# Varying a minibinder against the thioesterase YigI

Our target is the bacterial medium/long-chain acyl-CoA thioesterase YigI.

Target sequence: MTAFQVQDPDFEARVRKTFAGQPALGTLGITLAKVGPGTLELRMPYDAKFSQQNGFLHGGVVSAGLDTACGLASYTLMPATADILTVEFKINLLAPAKGQTFRFVGRVVKPGRTLVVSEGHAYASDDGREKLIATMSATMMTMLRQS

Starting minibinder: HDPAIAQFVQIGRAFIEELGDAYGEDPELFGELAKSLKLTLEFFAGLVENSEDRRALLDLAEETDRLEAFNAGELRAYQQRLQATLDRIEADNS

Structure prediction before any mutation:
Amino acid sequence: MTAFQVQDPDFEARVRKTFAGQPALGTLGITLAKVGPGTLELRMPYDAKFSQQNGFLHGGVVSAGLDTACGLASYTLMPATADILTVEFKINLLAPAKGQTFRFVGRVVKPGRTLVVSEGHAYASDDGREKLIATMSATMMTMLRQS
Amino acid sequence: HDPAIAQFVQIGRAFIEELGDAYGEDPELFGELAKSLKLTLEFFAGLVENSEDRRALLDLAEETDRLEAFNAGELRAYQQRLQATLDRIEADNS
């Protein structure tokens, strides 16, 4: 496990505030479960409102969960004055999103000076069994706010 | 002025810096950056109206397939070409 150094000792409070400031995450029922240096875990209960035509969680919702997890994992390592920008990501939908609860885990692979490469893993819990349903590879950019 | 164009110019410049920093120091990161740059330049080319600049971006994107095999001089030349292309696009966007 690579130990990352944070630039802002208050990174956890800042991440939680940024998370809370996104109404879409509340609408989806996504909660912030764990925050660490270069790591982030989100959880979401299944809700049929967000299903695709066969009753599985919509792939776009899985993508939103993973993008958020990768972005905020990257954000933990950024300075207090930074915003994050998703440059690009690729998602692989490996299995149907079938289950009662979901986890979206983001982890920094390599933090650059401005660009951060992150990976994400989405899991579905179905009858007590957890299964990997998607992966994401993402590049995030540190956007410094001017004061 | 198109703020999307301005943002991609800024992203492209970040790639120039990060490739230079990773070259010779972190080959795995360098490879990941090359893949990400290809996708970024292909998307950016779709936003650019000037056909010469669009083609330059697409050529630079195609060359990323060989970036890991470049020597230092080839990388510098690539970075200079990308920088010049970004500078032209920025000037046209002002």
């Amino acid at each position: 496990m690579t130990a990352f150094q944070v630039q802002d000792p208050d990174f956890e409070a800042r991440v939680r505030k940024t998370f809370a400031g996104q109404p879409a995450l509340g609408t989806l029922g996504i909660t912030l479960a764990k925050v660490g240096p270069g790591t982030l875990e989100l959880r979401m209960p299944y809700d049929a409102k967000f299903s695709q035509q066969n009753g599985f969680l919509h792939g776009g919702v899985v993508s939103a969960g993973l993008d958020t997890a990768c972005g905020l994992a990257s954000y933990t390592l950024m300075p207090a004055t930074a915003d994050i920008l998703t440059v690009e990501f690729k998602i692989n939908l490996l299995a149907p999103a079938k289950g009662q609860t979901f986890r979206f885990v983001g982890r920094v692979v390599k933090p650059g000076r401005t660009l951060v490469v992150s990976e994400g893993h989405a899991y579905a819990s179905d009858d007590g069994r957890e299964k990997l349903i998607a992966t994401m590879s993402a590049t995030m950019m540190t956007m410094l706010r001017q004061s | 002025h198109d703020p999307a164009i301005a943002q991609f110019v800024q992203i492209g410049r970040a790639f120039i810096e990060e490739l230079g920093d990773a070259y010779g120091e972190d080959p795995e990161l360098f490879g990941e950056l090359a893949k990400s740059l290809k996708l970024t330049l292909e998307f950016f080319a779709g936003l650019v109206e000037n056909s010469e600049d669009r083609r330059a971006l697409l050529d630079l994107a195609e060359e990323t397939d060989r970036l890991e095999a470049f020597n230092a001089g080839e990388l510098r030349a690539y970075q200079q070409r990308l920088q010049a292309t970004l500078d032209r696009i920025e000037a046209d966007n002002s």

Every effect on binding described here is estimated from computed structures, and none has been tested by experiment.

## Helix 2 and the target's strands

We begin with Thr40Tyr, in the binder's second helix, and it is predicted to be deleterious. Thr40 only grazes the target's Val87 and Glu88, and with tyrosine there the binder can no longer be placed reliably. Perhaps this spot has no room for a large ring. The starting design remains our parent, meaning the best design so far.

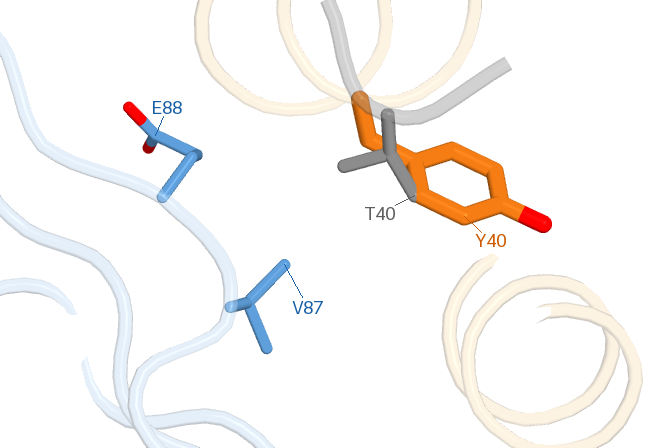
Thr40Tyr beside the target's Val87 and Glu88, with the old side chain in gray, the new one in orange and target residues in blue. Dashes in these pictures mark polar contacts in a single prediction; the text counts only contacts that most of the models share.

Next comes Glu32Leu, in the same helix, which is predicted to be strongly beneficial. The glutamate hardly reaches the target's Val117 and Ser137, whereas the leucine rests against Val117 and Lys110. A nonpolar side chain plausibly suits both the valine and the hydrocarbon stem of the lysine. The binder's Asp26 and Glu28 also settle against that lysine, Glu28 with a new salt bridge, although Ala14 loses contact with target Thr114. This mutant becomes the parent.

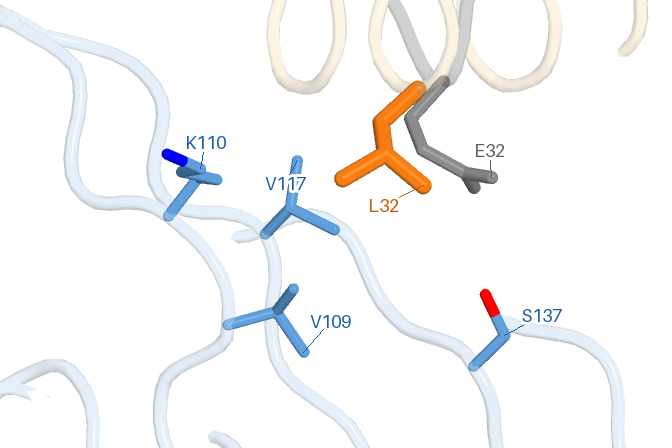
Glu32Leu with the target's Val109, Lys110, Val117 and Ser137.

At the same position, Leu32Tyr is predicted to be strongly deleterious. The tyrosine keeps the contact with target Val117 but trades Lys110 for Val109, while the binder's Phe15 picks up target Val87. The contacts alone don't explain so large a cost, though the site may fit a compact aliphatic group better than a long ring with a polar tip. We keep leucine.

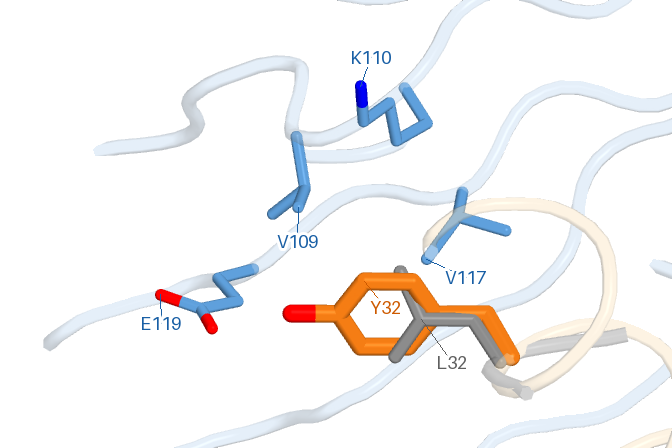
Leu32Tyr among the target's Val109, Lys110, Val117 and Glu119.

## Helix 1, from the target's Leu85 to its Arg113 loop

Now we pair Gln7Ile with Glu18Asp, both in helix 1, and the combination is predicted to be strongly deleterious. In the parent, Gln7 lies against target Leu85. Glu18 lies along the target from Gly112 to Leu115 and hydrogen-bonds to the backbone of Arg113 and Thr114. The mutant has no dependable modeled placement, so we cannot tell which interactions fail or which mutation is responsible.

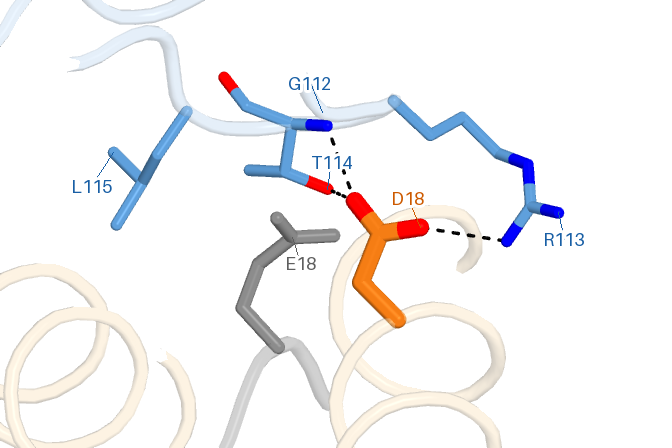
Glu18Asp, one mutation of the pair, beside the target's Gly112, Arg113, Thr114 and Leu115.

Another helix 1 pair, Gln7Tyr with Asp21Glu, is also predicted to be highly deleterious. Tyr7 touches target Leu85 as the glutamine does, and Glu21 preserves the salt bridge to target Arg113. With the same partners before and after, the contacts offer no explanation, and the parent stands.

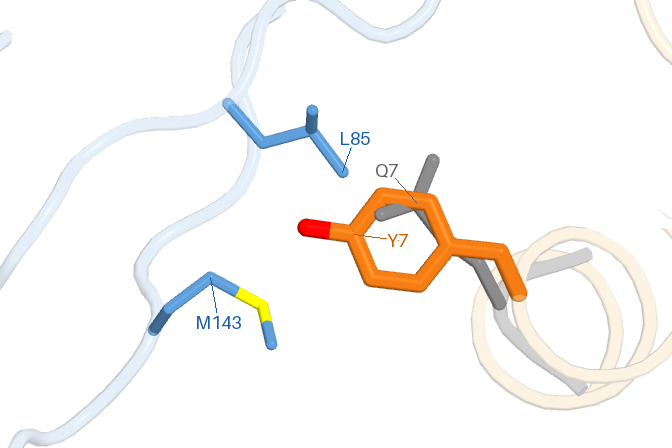
Gln7Tyr near the target's Leu85 and Met143.

## Helix 2, from the target's Lys110 to its Glu88

Back in helix 2, Leu29Glu is predicted to be strongly deleterious. Either side chain lies against target Lys110, but the glutamate forms no salt bridge with it. Meanwhile the binder's Glu28 and Leu32 both lose that lysine, and Ala14 regains target Thr114. One reading is that another acid beside the binder's Asp26 and Glu28 crowds negative charge together and removes useful nonpolar support. Leu29 stays.

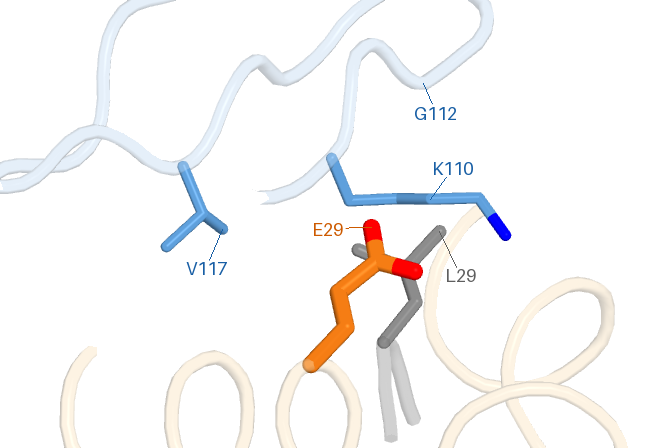
Leu29Glu with the target's Lys110, Gly112 and Val117.

Farther along the helix, we combine Ser36Tyr and Leu39Arg, a pairing predicted to be very deleterious. The small Ser36 hydrogen-bonds to the target's Glu88 and Thr139; tyrosine gives up those bonds and leans on Glu88, Val117 and Ser137. Where Leu39 only brushes target Glu88, arginine makes a salt bridge to it and a hydrogen bond to Ser137. The binder's Leu32 also slips off target Lys110. Apparently the new contacts do not make up for what is lost, and neither mutation is kept.

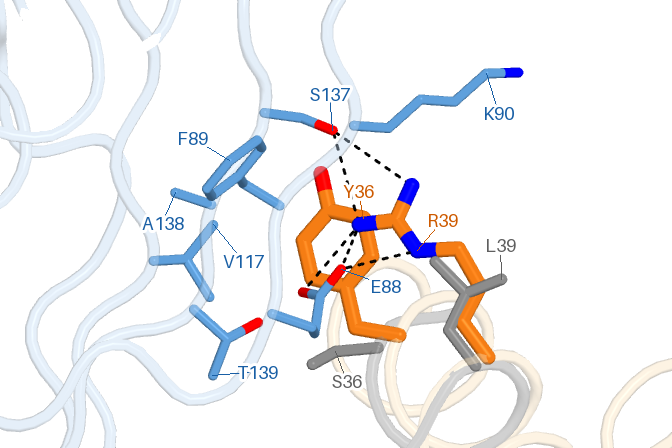
Ser36Tyr and Leu39Arg facing target residues that include Glu88, Val117, Ser137 and Thr139.

## Helix 1 around the target's Leu115

Phe15Ser, in helix 1, is predicted to be strongly deleterious. The parent's phenyl ring sits against target Leu115, and the serine mutant yields no trustworthy complex. A small polar group is probably a poor substitute for a ring covering a hydrophobic side chain.

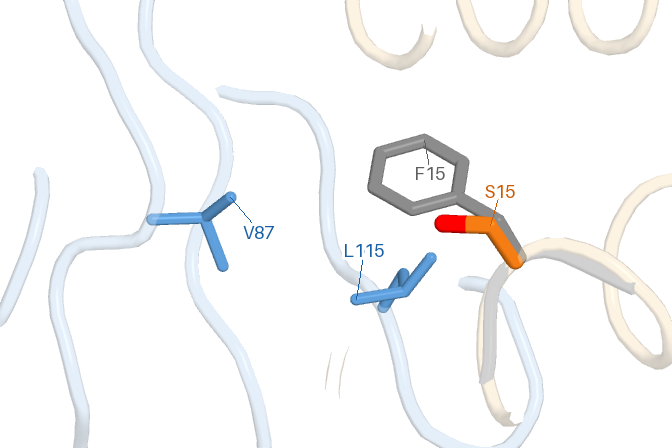
Phe15Ser, superimposed on the parent's pose, with the target's Val87 and Leu115.

Our next mutant joins Phe8Lys to Glu18Asp, again in helix 1, and is predicted to be strongly beneficial. Neither phenylalanine nor lysine at position 8 makes lasting contact with the target. At position 18, aspartate gives up target Gly112 but stays against Arg113, Thr114 and Leu115, and its backbone hydrogen bonds now include Leu115 as well as the other two. The binder's Ala14 regains target Thr114, while Leu32 loses target Lys110.

The shorter acid may sit more snugly against the loop's backbone NH groups. Still, we never see either mutation alone, so the credit belongs to the pair. The result does cast suspicion on Gln7Ile in the earlier mutant containing Asp18. Both Lys8 and Asp18 pass into the new parent.

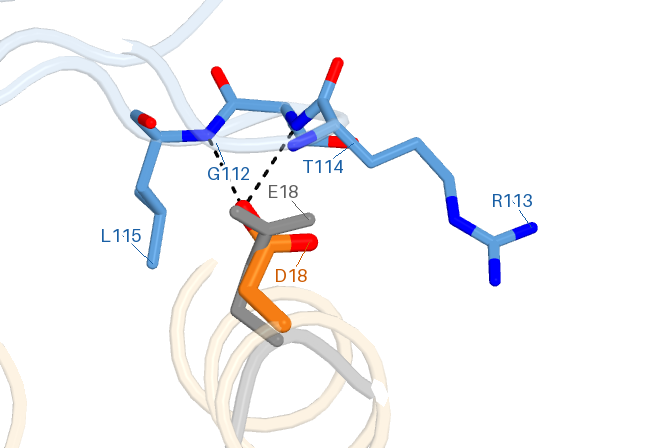
Glu18Asp alongside the target's Gly112, Arg113, Thr114 and Leu115.

## The patch around the target's Glu88

On helix 2, Leu39Ala is predicted to be beneficial. Both side chains merely skim target Glu88, and the differences appear elsewhere: the binder's Phe43 now meets Glu88, and Leu32 returns to target Lys110. Trimming a bulky residue that contributes little may let the helix seat better. We carry Ala39 forward.

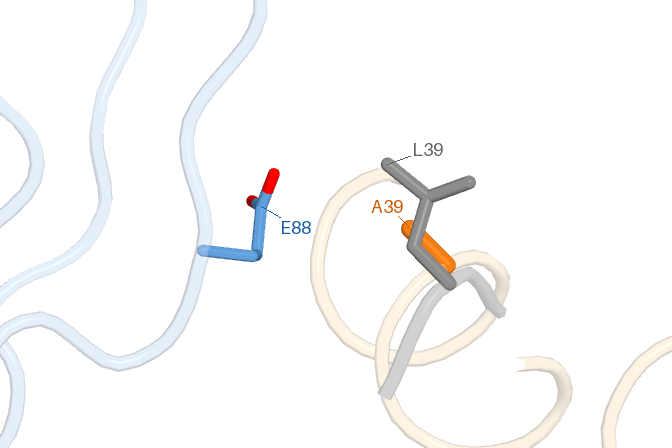
Leu39Ala opposite the target's Glu88.

With one mutation in each of the first two helices, Gln10Ile plus Ser36Tyr is predicted to be strongly deleterious. Gln10 spans the target's Met141 and Met143, but isoleucine reaches only Met141. Tyr36 exchanges the hydrogen bonds to target Glu88 and Thr139 for contact with Val117. The binder's Phe43 also leaves Glu88, while Glu17 comes against target Arg113. Both mutants containing Tyr36 fare badly, which suggests a need for a small hydrogen-bonding residue there, although neither isolates the change.

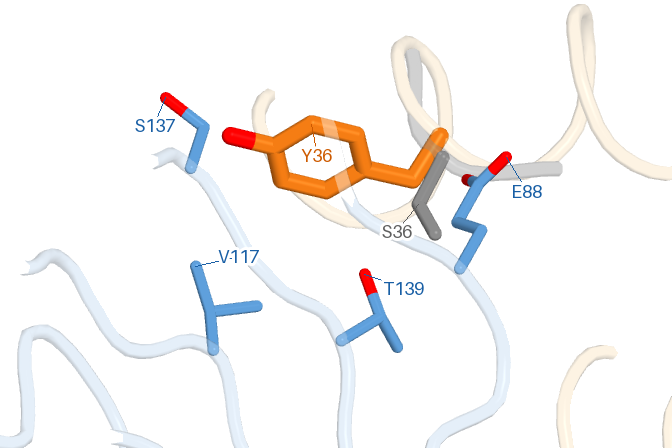
Ser36Tyr with the target's Glu88, Val117, Ser137 and Thr139.

## The target's Leu115 and Arg113

Returning to helix 1, we find that Phe15Arg is predicted to be highly deleterious. In place of the parent's ring against target Leu115, we get a binder whose position is uncertain. Arginine is large, so size alone seems insufficient; putting a charge against this nonpolar surface is likely to be costly.

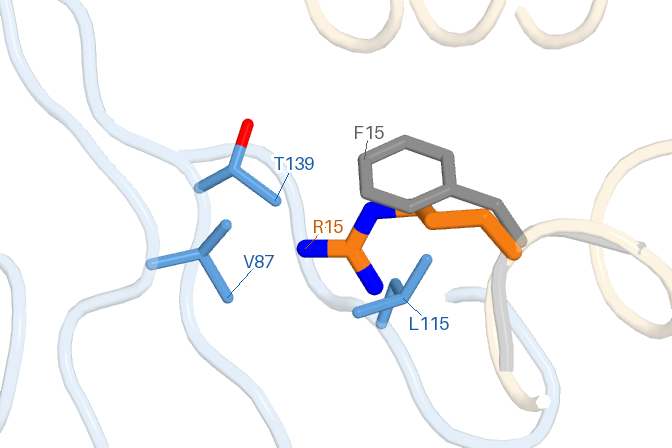
Phe15Arg, overlaid on the parent's pose, near the target's Val87, Leu115 and Thr139.

Asp21Glu, this time alone, is predicted to be neutral. Either acid reaches from helix 1 to form a salt bridge with target Arg113, and the longer one adds some packing to no evident advantage. Charge seems to matter more than length, and we retain aspartate. This also points toward Gln7Tyr as the trouble in the earlier pair, though that mutant has a different parent.

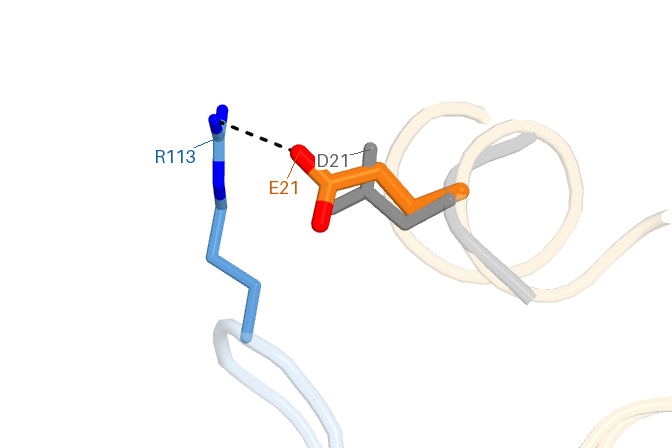
Asp21Glu next to the target's Arg113.

For Leu33Ala, in helix 2, the effect is predicted to be strongly deleterious. Leucine presses against target Leu115, whereas alanine has no consistent contact with the target, and the binder's Phe43 loses target Glu88 too. Leu33 and Phe15 appear to cover the same target leucine from different helices, a job for which a methyl group is probably too short.

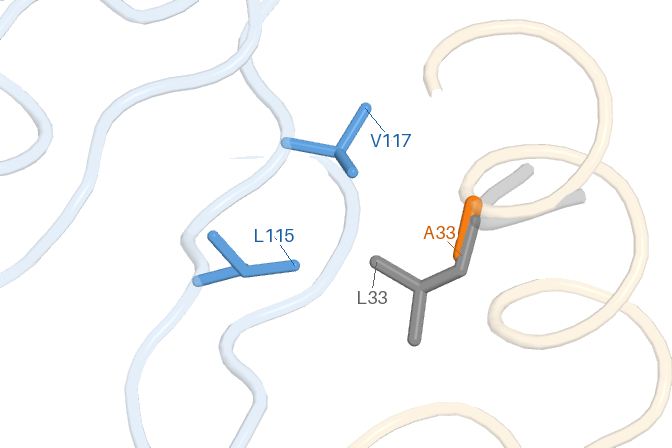
Leu33Ala with the target's Leu115 and Val117.

## Along helix 1 and out to the periphery

Gln10Met, in helix 1, is predicted to be neutral. Methionine lies across the target's Met141 and Met143 just as glutamine does. Both are flexible and similar in length, so reach may count for more than polarity here. The parent keeps Gln10.

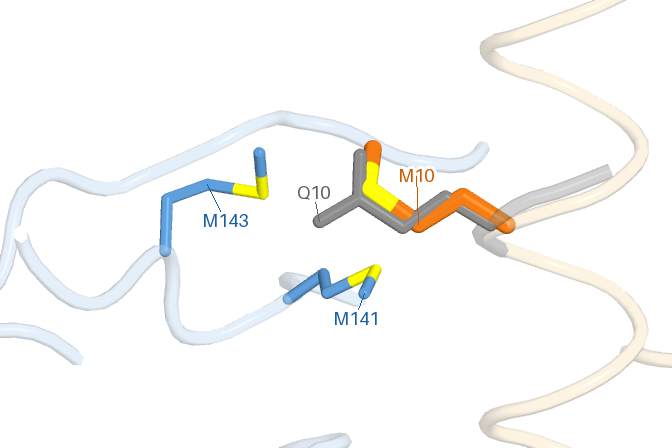
Gln10Met beside the target's Met141 and Met143.

Two turns along, the charge reversal Glu17Arg is likewise predicted to be neutral. The glutamate makes only glancing contact with target Arg113. Arginine rests against it and hydrogen-bonds to target Thr114, but also brings two positive charges close together. The gains and the repulsion may cancel, and Glu17 stays.

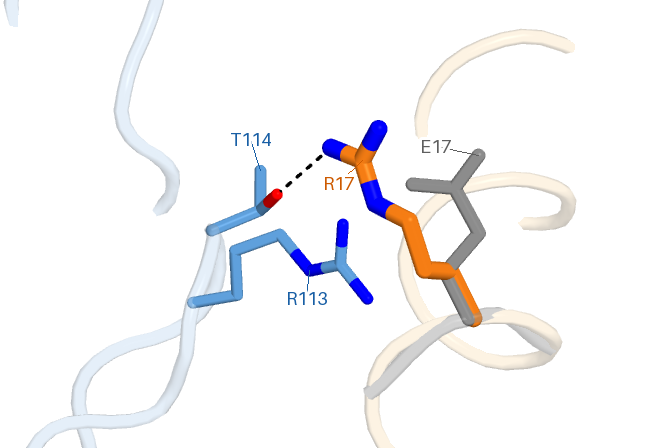
Glu17Arg with the target's Arg113 and Thr114.

Phe15Ala is predicted to be deleterious. Alanine scarcely reaches target Leu115, and although the binder's Ser36 now nestles against target Thr139, that does not appear to compensate. The penalty is milder than with serine or arginine, perhaps because alanine is at least nonpolar and favors a helix. We keep the phenylalanine.

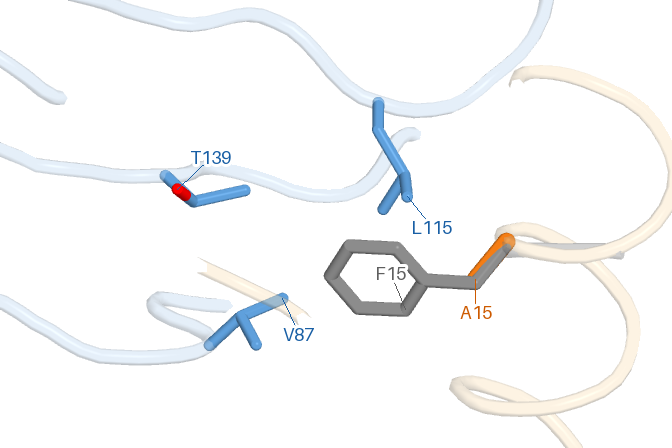
Phe15Ala facing the target's Val87, Leu115 and Thr139.

Together, Asp59Glu in helix 3 and Asn71Ser in a binder loop are predicted to be neutral. Neither position has a persistent target contact before or after, which fits the lack of effect from these mild substitutions. The parent is unchanged.

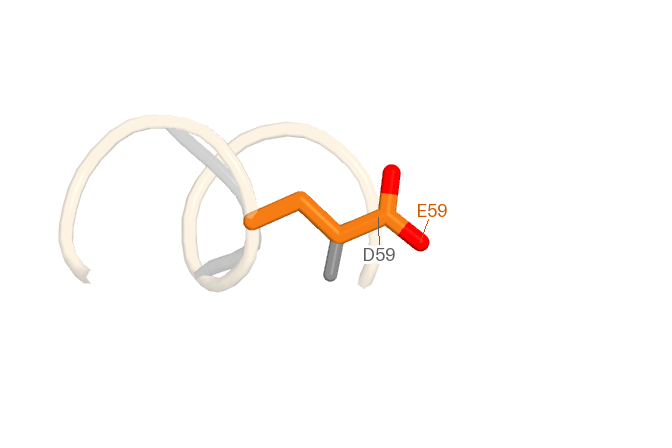
Asp59Glu, with no target residue near enough to be shown.

## What YigI asks of a binder

The best design overall carries Phe8Lys, Glu18Asp, Glu32Leu and Leu39Ala. Its interface is modeled with confidence, and its predicted binding ranks far above that of the starting design.

Final sequence: HDPAIAQKVQIGRAFIEDLGDAYGEDPELFGLLAKSLKATLEFFAGLVENSEDRRALLDLAEETDRLEAFNAGELRAYQQRLQATLDRIEADNS

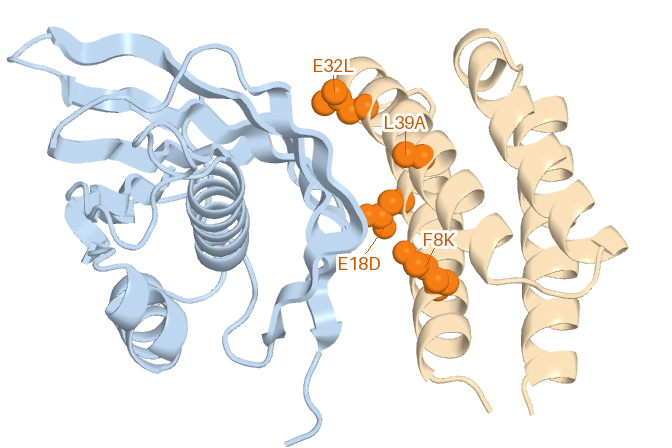
The whole final complex, with the target in pale blue, the binder in pale orange and the side chains that differ from the start as orange spheres.

The predictions favor a hydrophobic center laid across the target's strands. On helix 1, Ile11 covers the target's Leu85, Val87 and Met141, with Ala14 and Phe15 against Leu115. On helix 2, Leu33 also meets target Leu115, Leu32 covers Val117 and Lys110, and Leu29 supports that lysine. Among the residues compared, phenylalanine is preferred at binder position 15 and leucine at 29, 32 and 33.

Around that center, they favor well-placed polar groups. Asp18, as tested together with Lys8, hydrogen-bonds to the target backbone from Arg113 to Leu115. Either acid at binder position 21 pairs with target Arg113, and Asp26 and Glu28 pair with target Lys110. Opposite target Glu88, the preferred arrangement is a small hydrogen-bonding serine at 36 and an alanine at 39, with Phe43 making contact. Binder position 10 accepts glutamine or methionine, and 17 accepts glutamate or arginine.

The predictions argue against shrinking the binder's Phe15 or Leu33, placing a charge like those tried at 15, 29 or 32, and putting tyrosine at 32 or 40. Less directly, since the evidence comes from paired mutations, they also discourage tyrosine at 36 and replacing Gln7 with isoleucine or tyrosine.